User: The target is small ribosomal subunit protein uS9: MQKKQKEPIQSVQVFGRKKSATAVAYCKRGRGNLRVNGRPLELVEPRVLQYKLQEPILLLGKEKFSGVDIRVRVNGGGHVAQIYAIRQAISKALVAYYQKYVDEASKKEVKDILIQYDRTLLVADPRRCEPKKFGGPGARARYQKSYR
The starting design is a 69-residue minibinder: QSYVDRYVAYADAAESEAALVTVLNRFFAALDRVMEEAEEDEEELERIEDEAFDAFADRFIRRMREVQQ

The predicted pose of the binder on its target:
Amino acid sequence: MQKKQKEPIQSVQVFGRKKSATAVAYCKRGRGNLRVNGRPLELVEPRVLQYKLQEPILLLGKEKFSGVDIRVRVNGGGHVAQIYAIRQAISKALVAYYQKYVDEASKKEVKDILIQYDRTLLVADPRRCEPKKFGGPGARARYQKSYR
Amino acid sequence: QSYVDRYVAYADAAESEAALVTVLNRFFAALDRVMEEAEEDEEELERIEDEAFDAFADRFIRRMREVQQ
């Protein structure tokens, strides 16, 4: 049976978010297919935001993505928020894939390019991390149960 | 499939973002194992993967929004 020589799956999973929009990304070794909600990335609406959505690919070059397939599922929030969640999920997925299956130097190169252009590709908007909301869910809430 | 339903139930029971992230990571570990052991051809495997991914991811997204509220 041909399945005896099937290679182990090389995958990572991450999520991105913006306001109430959340995007889950599942990235595995592949041939460069990028899909969102079952459709090619290029068909995601609204079209006026396609350039913003494509920023990780345009910054890094299609070659950096040619060895992976990335599936994204997104819901919540409005169309603009979803675009930002998707682009964050894609960026985080590629960085995580490089860290786990390529090497630290290549991962650092990719990460630095993305952060230098726009930190929100990989991390939450700093304005949304303001201390006013630290009493809610998150790592700070865990610390505050014991101290402060 | 039954493992998908199980992880959807775990997502429903999770009460924090950290718990949901744990469920997310465990679900995808299970998915990878299922895909590695499956005997179907590439097209059928891709369909199985899409169905599992969509089902779990939809629930994870909804739950993430609910625990933030």
Where does it sit?

Expert: Its second and third helices lie across a target sheet, covering F15, V24 and Y26 beside the basic K28, R71 and R73, and reach the target loop around I9. All structures and binding effects here are computed, not measured.

User: Take each swap on the parent, meaning the best binder so far. Binder F28 rests against target Q13, V24 and Y26. Does F28L hurt or help?

Expert: It hurts predicted binding. The binder adopts a different pose, with L28 against target L49 and K52. Leucine may be too small to replace the ring that seats helix 2.

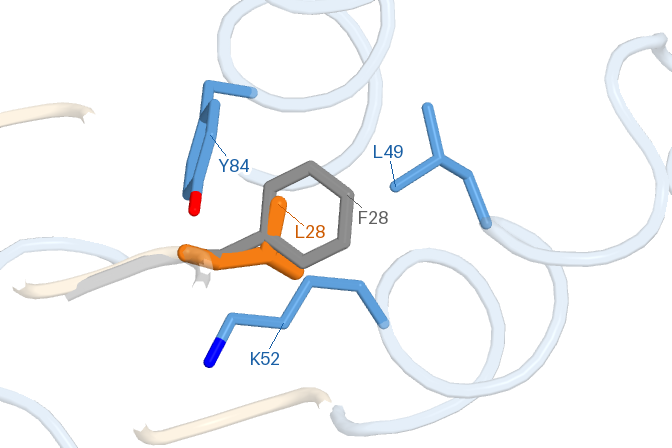
F28L with target L49, K52 and Y84, the parent overlaid on the new pose (old side chain gray, new orange, target blue). In every panel, a dashed line is a polar contact in that particular model; the text goes by what most predictions agree on, which may be fewer bonds.

User: Binder V8, in helix 1, has no lasting target contact. Does the V8L mutant lose affinity?

Expert: No, it gains predicted affinity and becomes the parent. L8 also stays off the target, and binder D54 loses its salt bridge to target R73. The contacts don't explain the gain, though leucine may stabilize the helix.

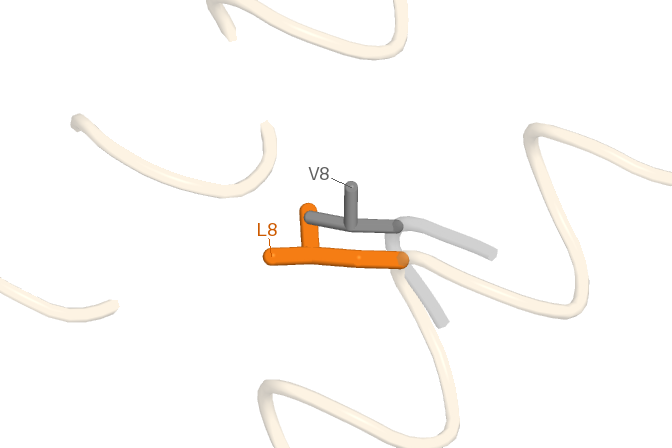
V8L, with no target residue near enough to draw.

User: Binder F60, in helix 3, covers target F15 and V24. How does F60N alter the interaction?

Expert: The predicted interaction is greatly diminished, and no reliable pose emerges. A small polar amide probably cannot cover this hydrophobic patch.

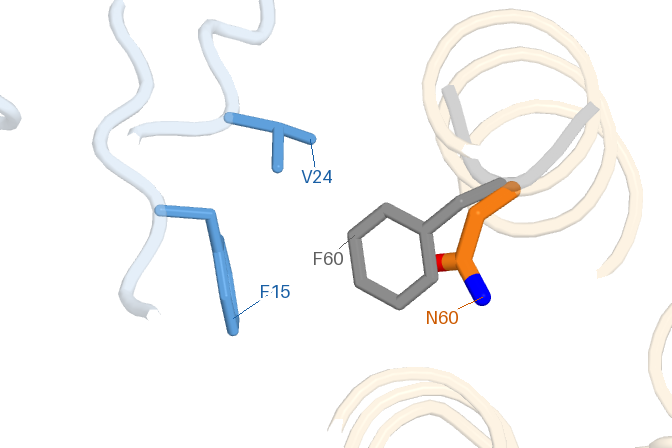
F60N laid onto the parent's pose, with target F15 and V24.

User: Binder D54 now only grazes target R73. Is D54N tolerated without loss of affinity?

Expert: No, predicted affinity is lost. N54 grazes the same arginine, so although the swap removes a negative charge, the contacts offer no clear explanation.

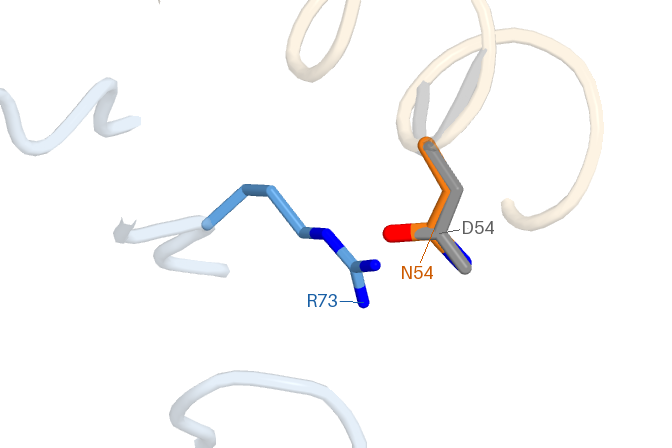
D54N beside target R73.

User: Binder D32 touches target I9 and hydrogen-bonds to target S11 and Y26. Binder A57 meets target V24 and R73, and binder M64 meets target F15. Does D32W+A57T+M64I hurt or help?

Expert: It hurts predicted binding badly, leaving no dependable pose. Tryptophan may crowd a polar site, and the other two add beta branching, which helices disfavor, but the blame cannot be divided.

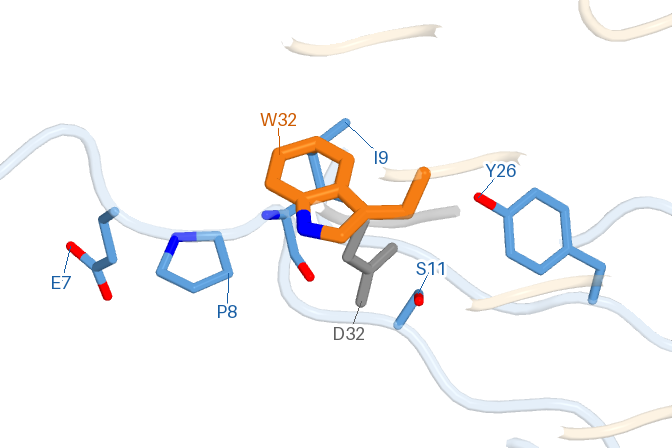
D32W with target E7, P8, I9, S11 and Y26.

User: Binder L24 leans on target Q13, while binder L45 brushes target K6. Does L24Q+L45I lose affinity?

Expert: No, it gains substantially in predicted affinity, and both swaps carry forward. Each keeps its contact, while binder D54 settles against target R73 and binder M35 leaves target I9. Glutamine may suit its polar neighbor, but neither swap is isolated.

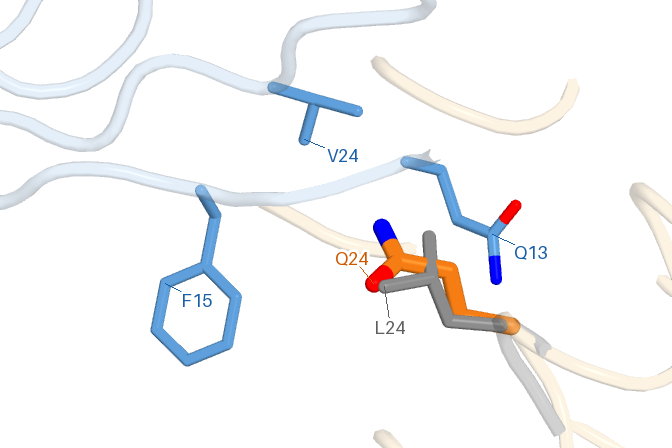
L24Q with target Q13, F15 and V24.

User: Binder E36 lies against target P8 and I9, hydrogen-bonding to the latter's backbone. Binder F60 covers target F15 and V24. What does E36T+F60Y do to the interaction?

Expert: The modelled interaction is sharply diminished, with no trustworthy pose. Threonine may fall short of the loop, or tyrosine may bury a hydroxyl in a greasy patch.

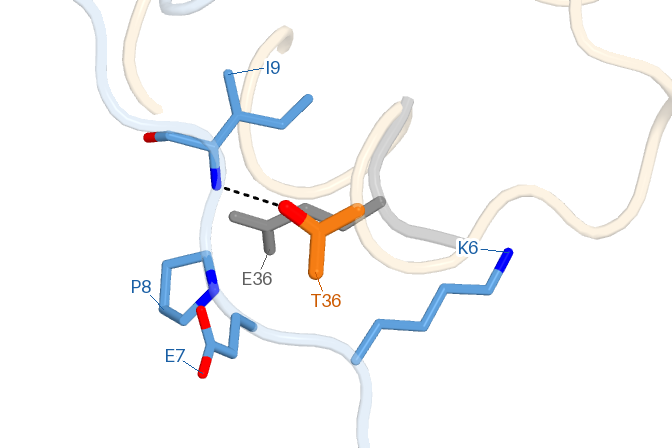
E36T with target K6, E7, P8 and I9.

User: Binder E49 hydrogen-bonds to target Y26 and pairs with target K28 and R71. Binder F53 nestles among target V24, Y26 and R71 to R73. Is E49D+F53Y tolerated?

Expert: No, much predicted affinity is lost, and the binder cannot be placed with confidence. The shorter acid may miss its partners, or the added hydroxyl may not fit.

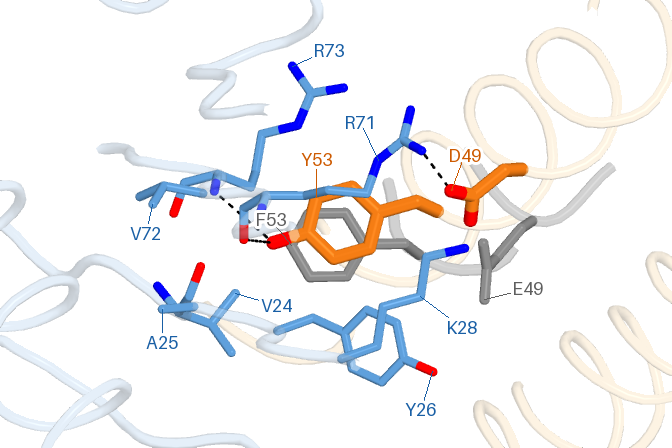
E49D+F53Y with target V24, Y26, K28, R71 and R73.

User: Binder V21 touches target F15, binder E46 forms a salt bridge with target R31, and binder Q68 skims target R17. Does V21L+E46W+Q68Y help or hurt?

Expert: It hurts predicted binding severely. L21 keeps its contact, W46 lies on target R35, D69 and R71, and Y68 on target R17. The added bulk may be a poor trade for a charge pair, though any of the swaps could be responsible.

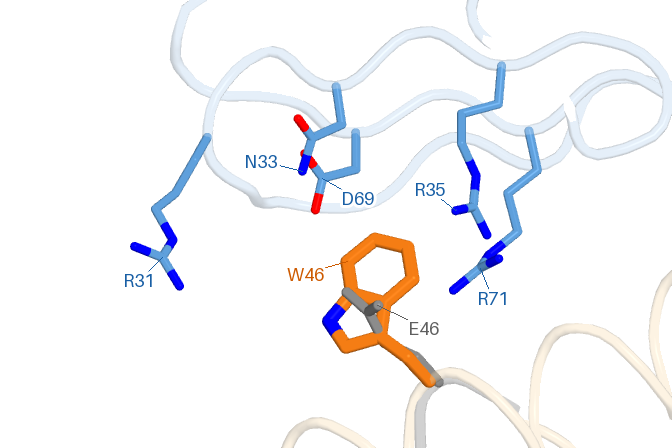
E46W with target R31, N33, R35, D69 and R71.

User: Binder E37 has no persistent target contact, and binder I45 just reaches target K6. Does E37N+I45T lose affinity?

Expert: No, predicted affinity is roughly preserved, and the parent stays. Neither new residue holds the target. Binder E46 gains a salt bridge to target R71 as binder D50 loses one to target R35, perhaps balancing out.

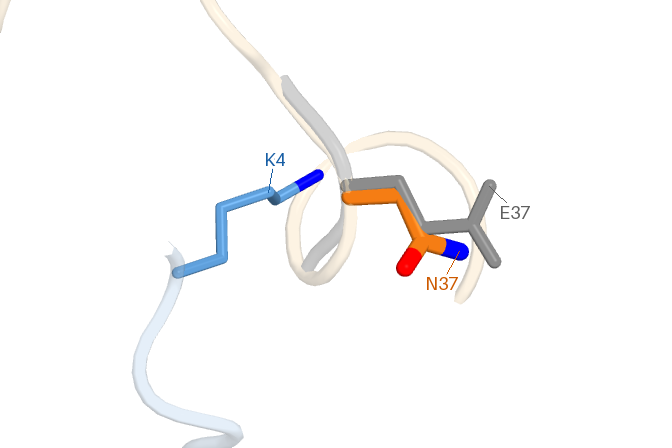
E37N with target K4.

User: Binder E36 holds target P8 and I9 from near the end of helix 2. How does E36P alter the interaction?

Expert: The computed interaction is greatly diminished. P36 loses that hold, and binder L31, D32 and D54 no longer rest on target Y26, I9 and R73, respectively. Proline cannot supply glutamate's hydrogen bond and probably distorts the helix.

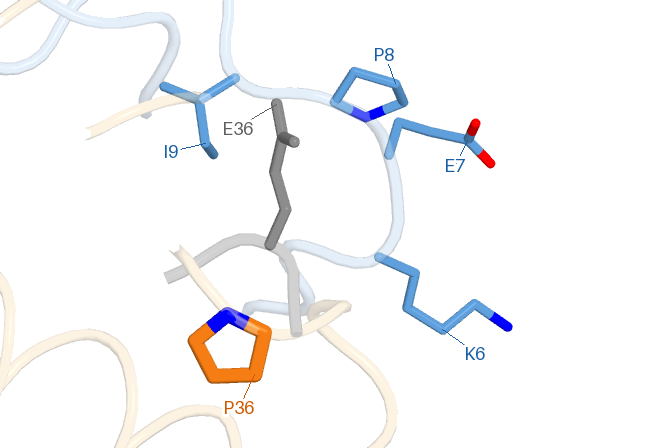
E36P with target K6, E7, P8 and I9.

User: Binder D32 hydrogen-bonds to target S11 and Y26, and binder E36 to the backbone of target I9. Is D32M+E36I tolerated?

Expert: No, predicted affinity falls steeply. Both new residues touch target P8, and I36 also target K6, but those hydrogen bonds vanish, as does binder N25's to target Q13. Binder F28 picks up target S11 and V12, suggesting that helix 2 slips without its polar anchors.

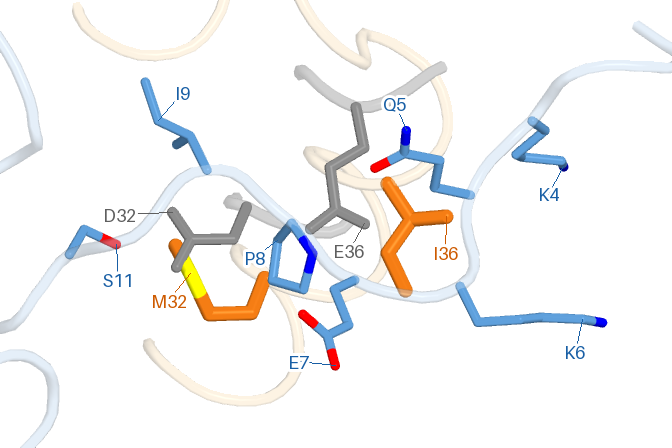
D32M+E36I with target K6, P8, I9 and S11.

User: Binder D32 has those same bonds, binder D54 pairs with target R73, and binder Q68 skims target R17. Does D32N+D54P+Q68N hurt or help?

Expert: It helps predicted binding, and this mutant becomes the parent. N32 keeps both hydrogen bonds, P54 touches target R73 without a salt bridge, and N68 remains peripheral. Binder M35 gains target I9 and Y26, and binder E46 pairs with target R71, while binder E49 loses target Y26 and binder D50 loses target R35. The repacking may be beneficial, but no single swap earns the credit.

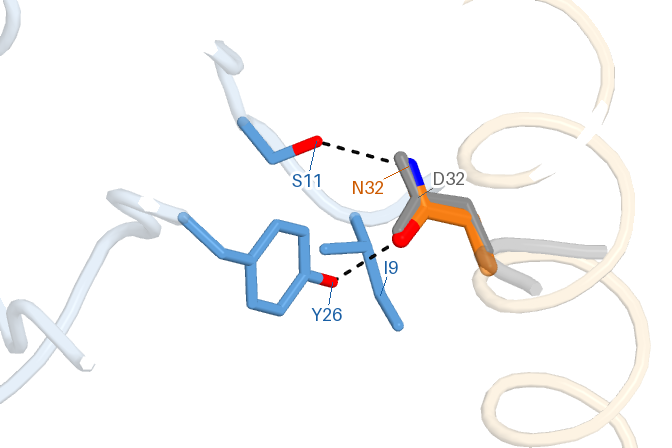
D32N with target I9, S11 and Y26.

User: Binder R65 lightly brushes target S20 and G76. Does R65Q cost affinity?

Expert: No, expected affinity is about the same, and the parent is kept. Q65 only grazes target S20, so this edge position probably contributes little.

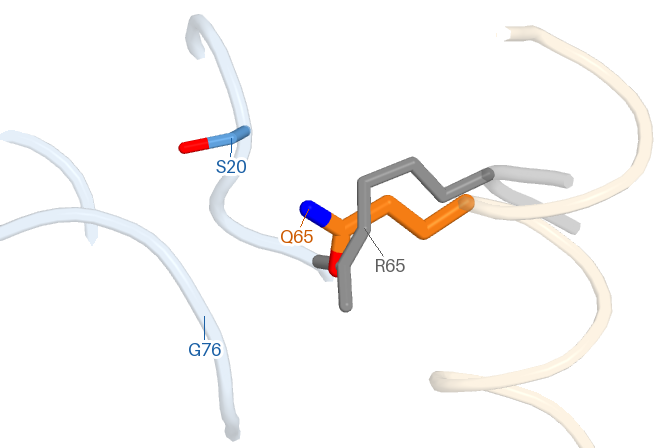
R65Q with target S20 and G76.

User: Binder N32 bonds to target S11 and Y26. Binder D58 pairs with target R73 and hydrogen-bonds to target N75, while binder R65 brushes target S20 and G76. How does N32Q+D58Q+R65L change the interaction?

Expert: The predicted interaction is much diminished. Q32 bonds to the backbone of target I9 instead, Q58 scarcely reaches target R73, and L65 grazes target S20. Extra length at binder position 32 and the lost bonds at 58 are both plausible causes.

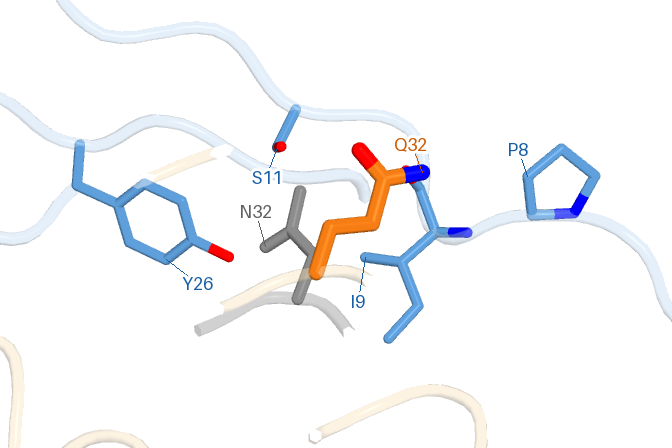
N32Q with target P8, I9, S11 and Y26.

User: Binder E37 skims target K6, binder E49 pairs with target K28 and R71, and binder F60 covers target F15 and V24. Is E37D+E49R+F60T tolerated?

Expert: No, the predicted loss of affinity is large. D37 has no stable contact, R49 lies against target Y26 and R71 without salt bridges, and T60 hardly reaches target F15. Repulsion between the arginines and lost hydrophobic cover may both contribute.

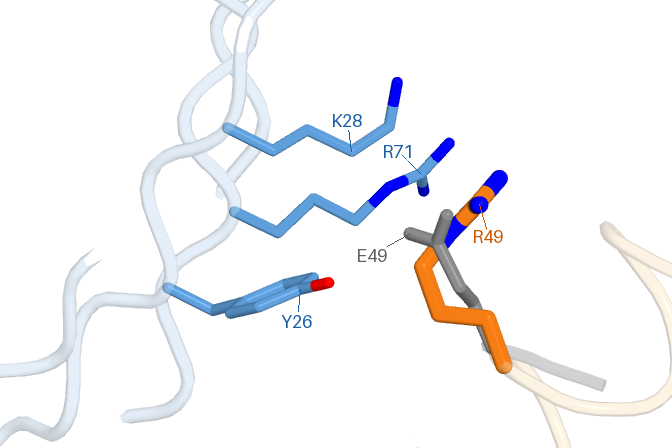
E49R with target Y26, K28 and R71.

User: Binder Q24 leans on target Q13. Does Q24M hurt or help?

Expert: Neither: predicted binding is about level, so the parent stays. M24 makes the same contact, suggesting that a long, flexible side chain serves here whether or not it is polar.

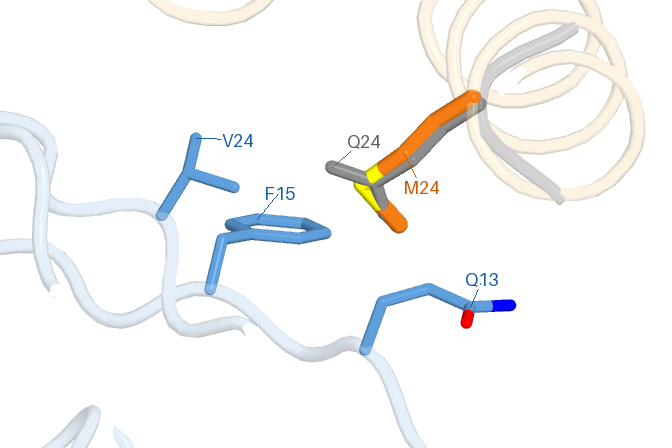
Q24M with target Q13, F15 and V24.

User: Which design comes out best overall?

Expert: The one carrying V8L+L24Q+D32N+L45I+D54P+Q68N, predicted to bind far better than the start: QSYVDRYLAYADAAESEAALVTVQNRFFAALNRVMEEAEEDEEEIERIEDEAFPAFADRFIRRMREVNQ

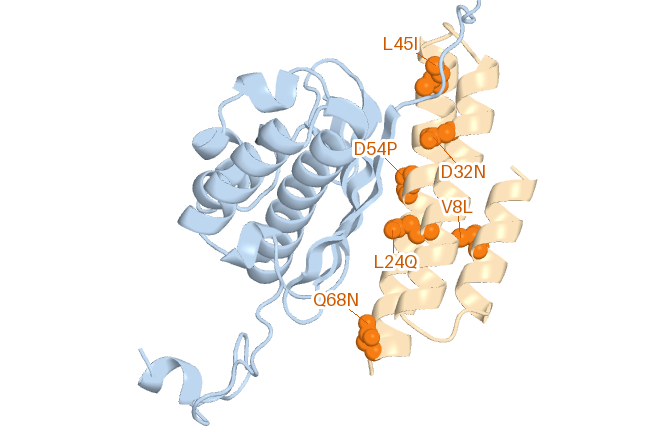
The final complex, target pale blue and binder pale orange, with side chains that differ from the start as orange spheres.

User: What does this target want from a binder?

Expert: The predictions favor a hydrophobic center, with binder F28, F53 and F60 over target F15, V24 and Y26, flanked by binder V21, A57, I61 and M64. Single swaps support phenylalanine at 28 and 60, whereas the evidence at 53 comes from a double mutant.

Around that center they favor polar groups of suitable reach: asparagine or aspartate at binder position 32 for target S11 and Y26, and glutamate at binder position 36 for the backbone of target I9. Acids at binder positions 46, 49, 50 and 58 complement target K28, R35, R71 and R73. Binder positions 24, 37, 45 and 65 appear more forgiving.

The predictions argue against shrinking the central rings or putting proline at binder position 36, although proline is accommodated at 54. Less certainly, since these swaps come in combinations, they disfavor longer side chains at 32, tyrosine at 53 or 60, and a shortened or positive residue at 49.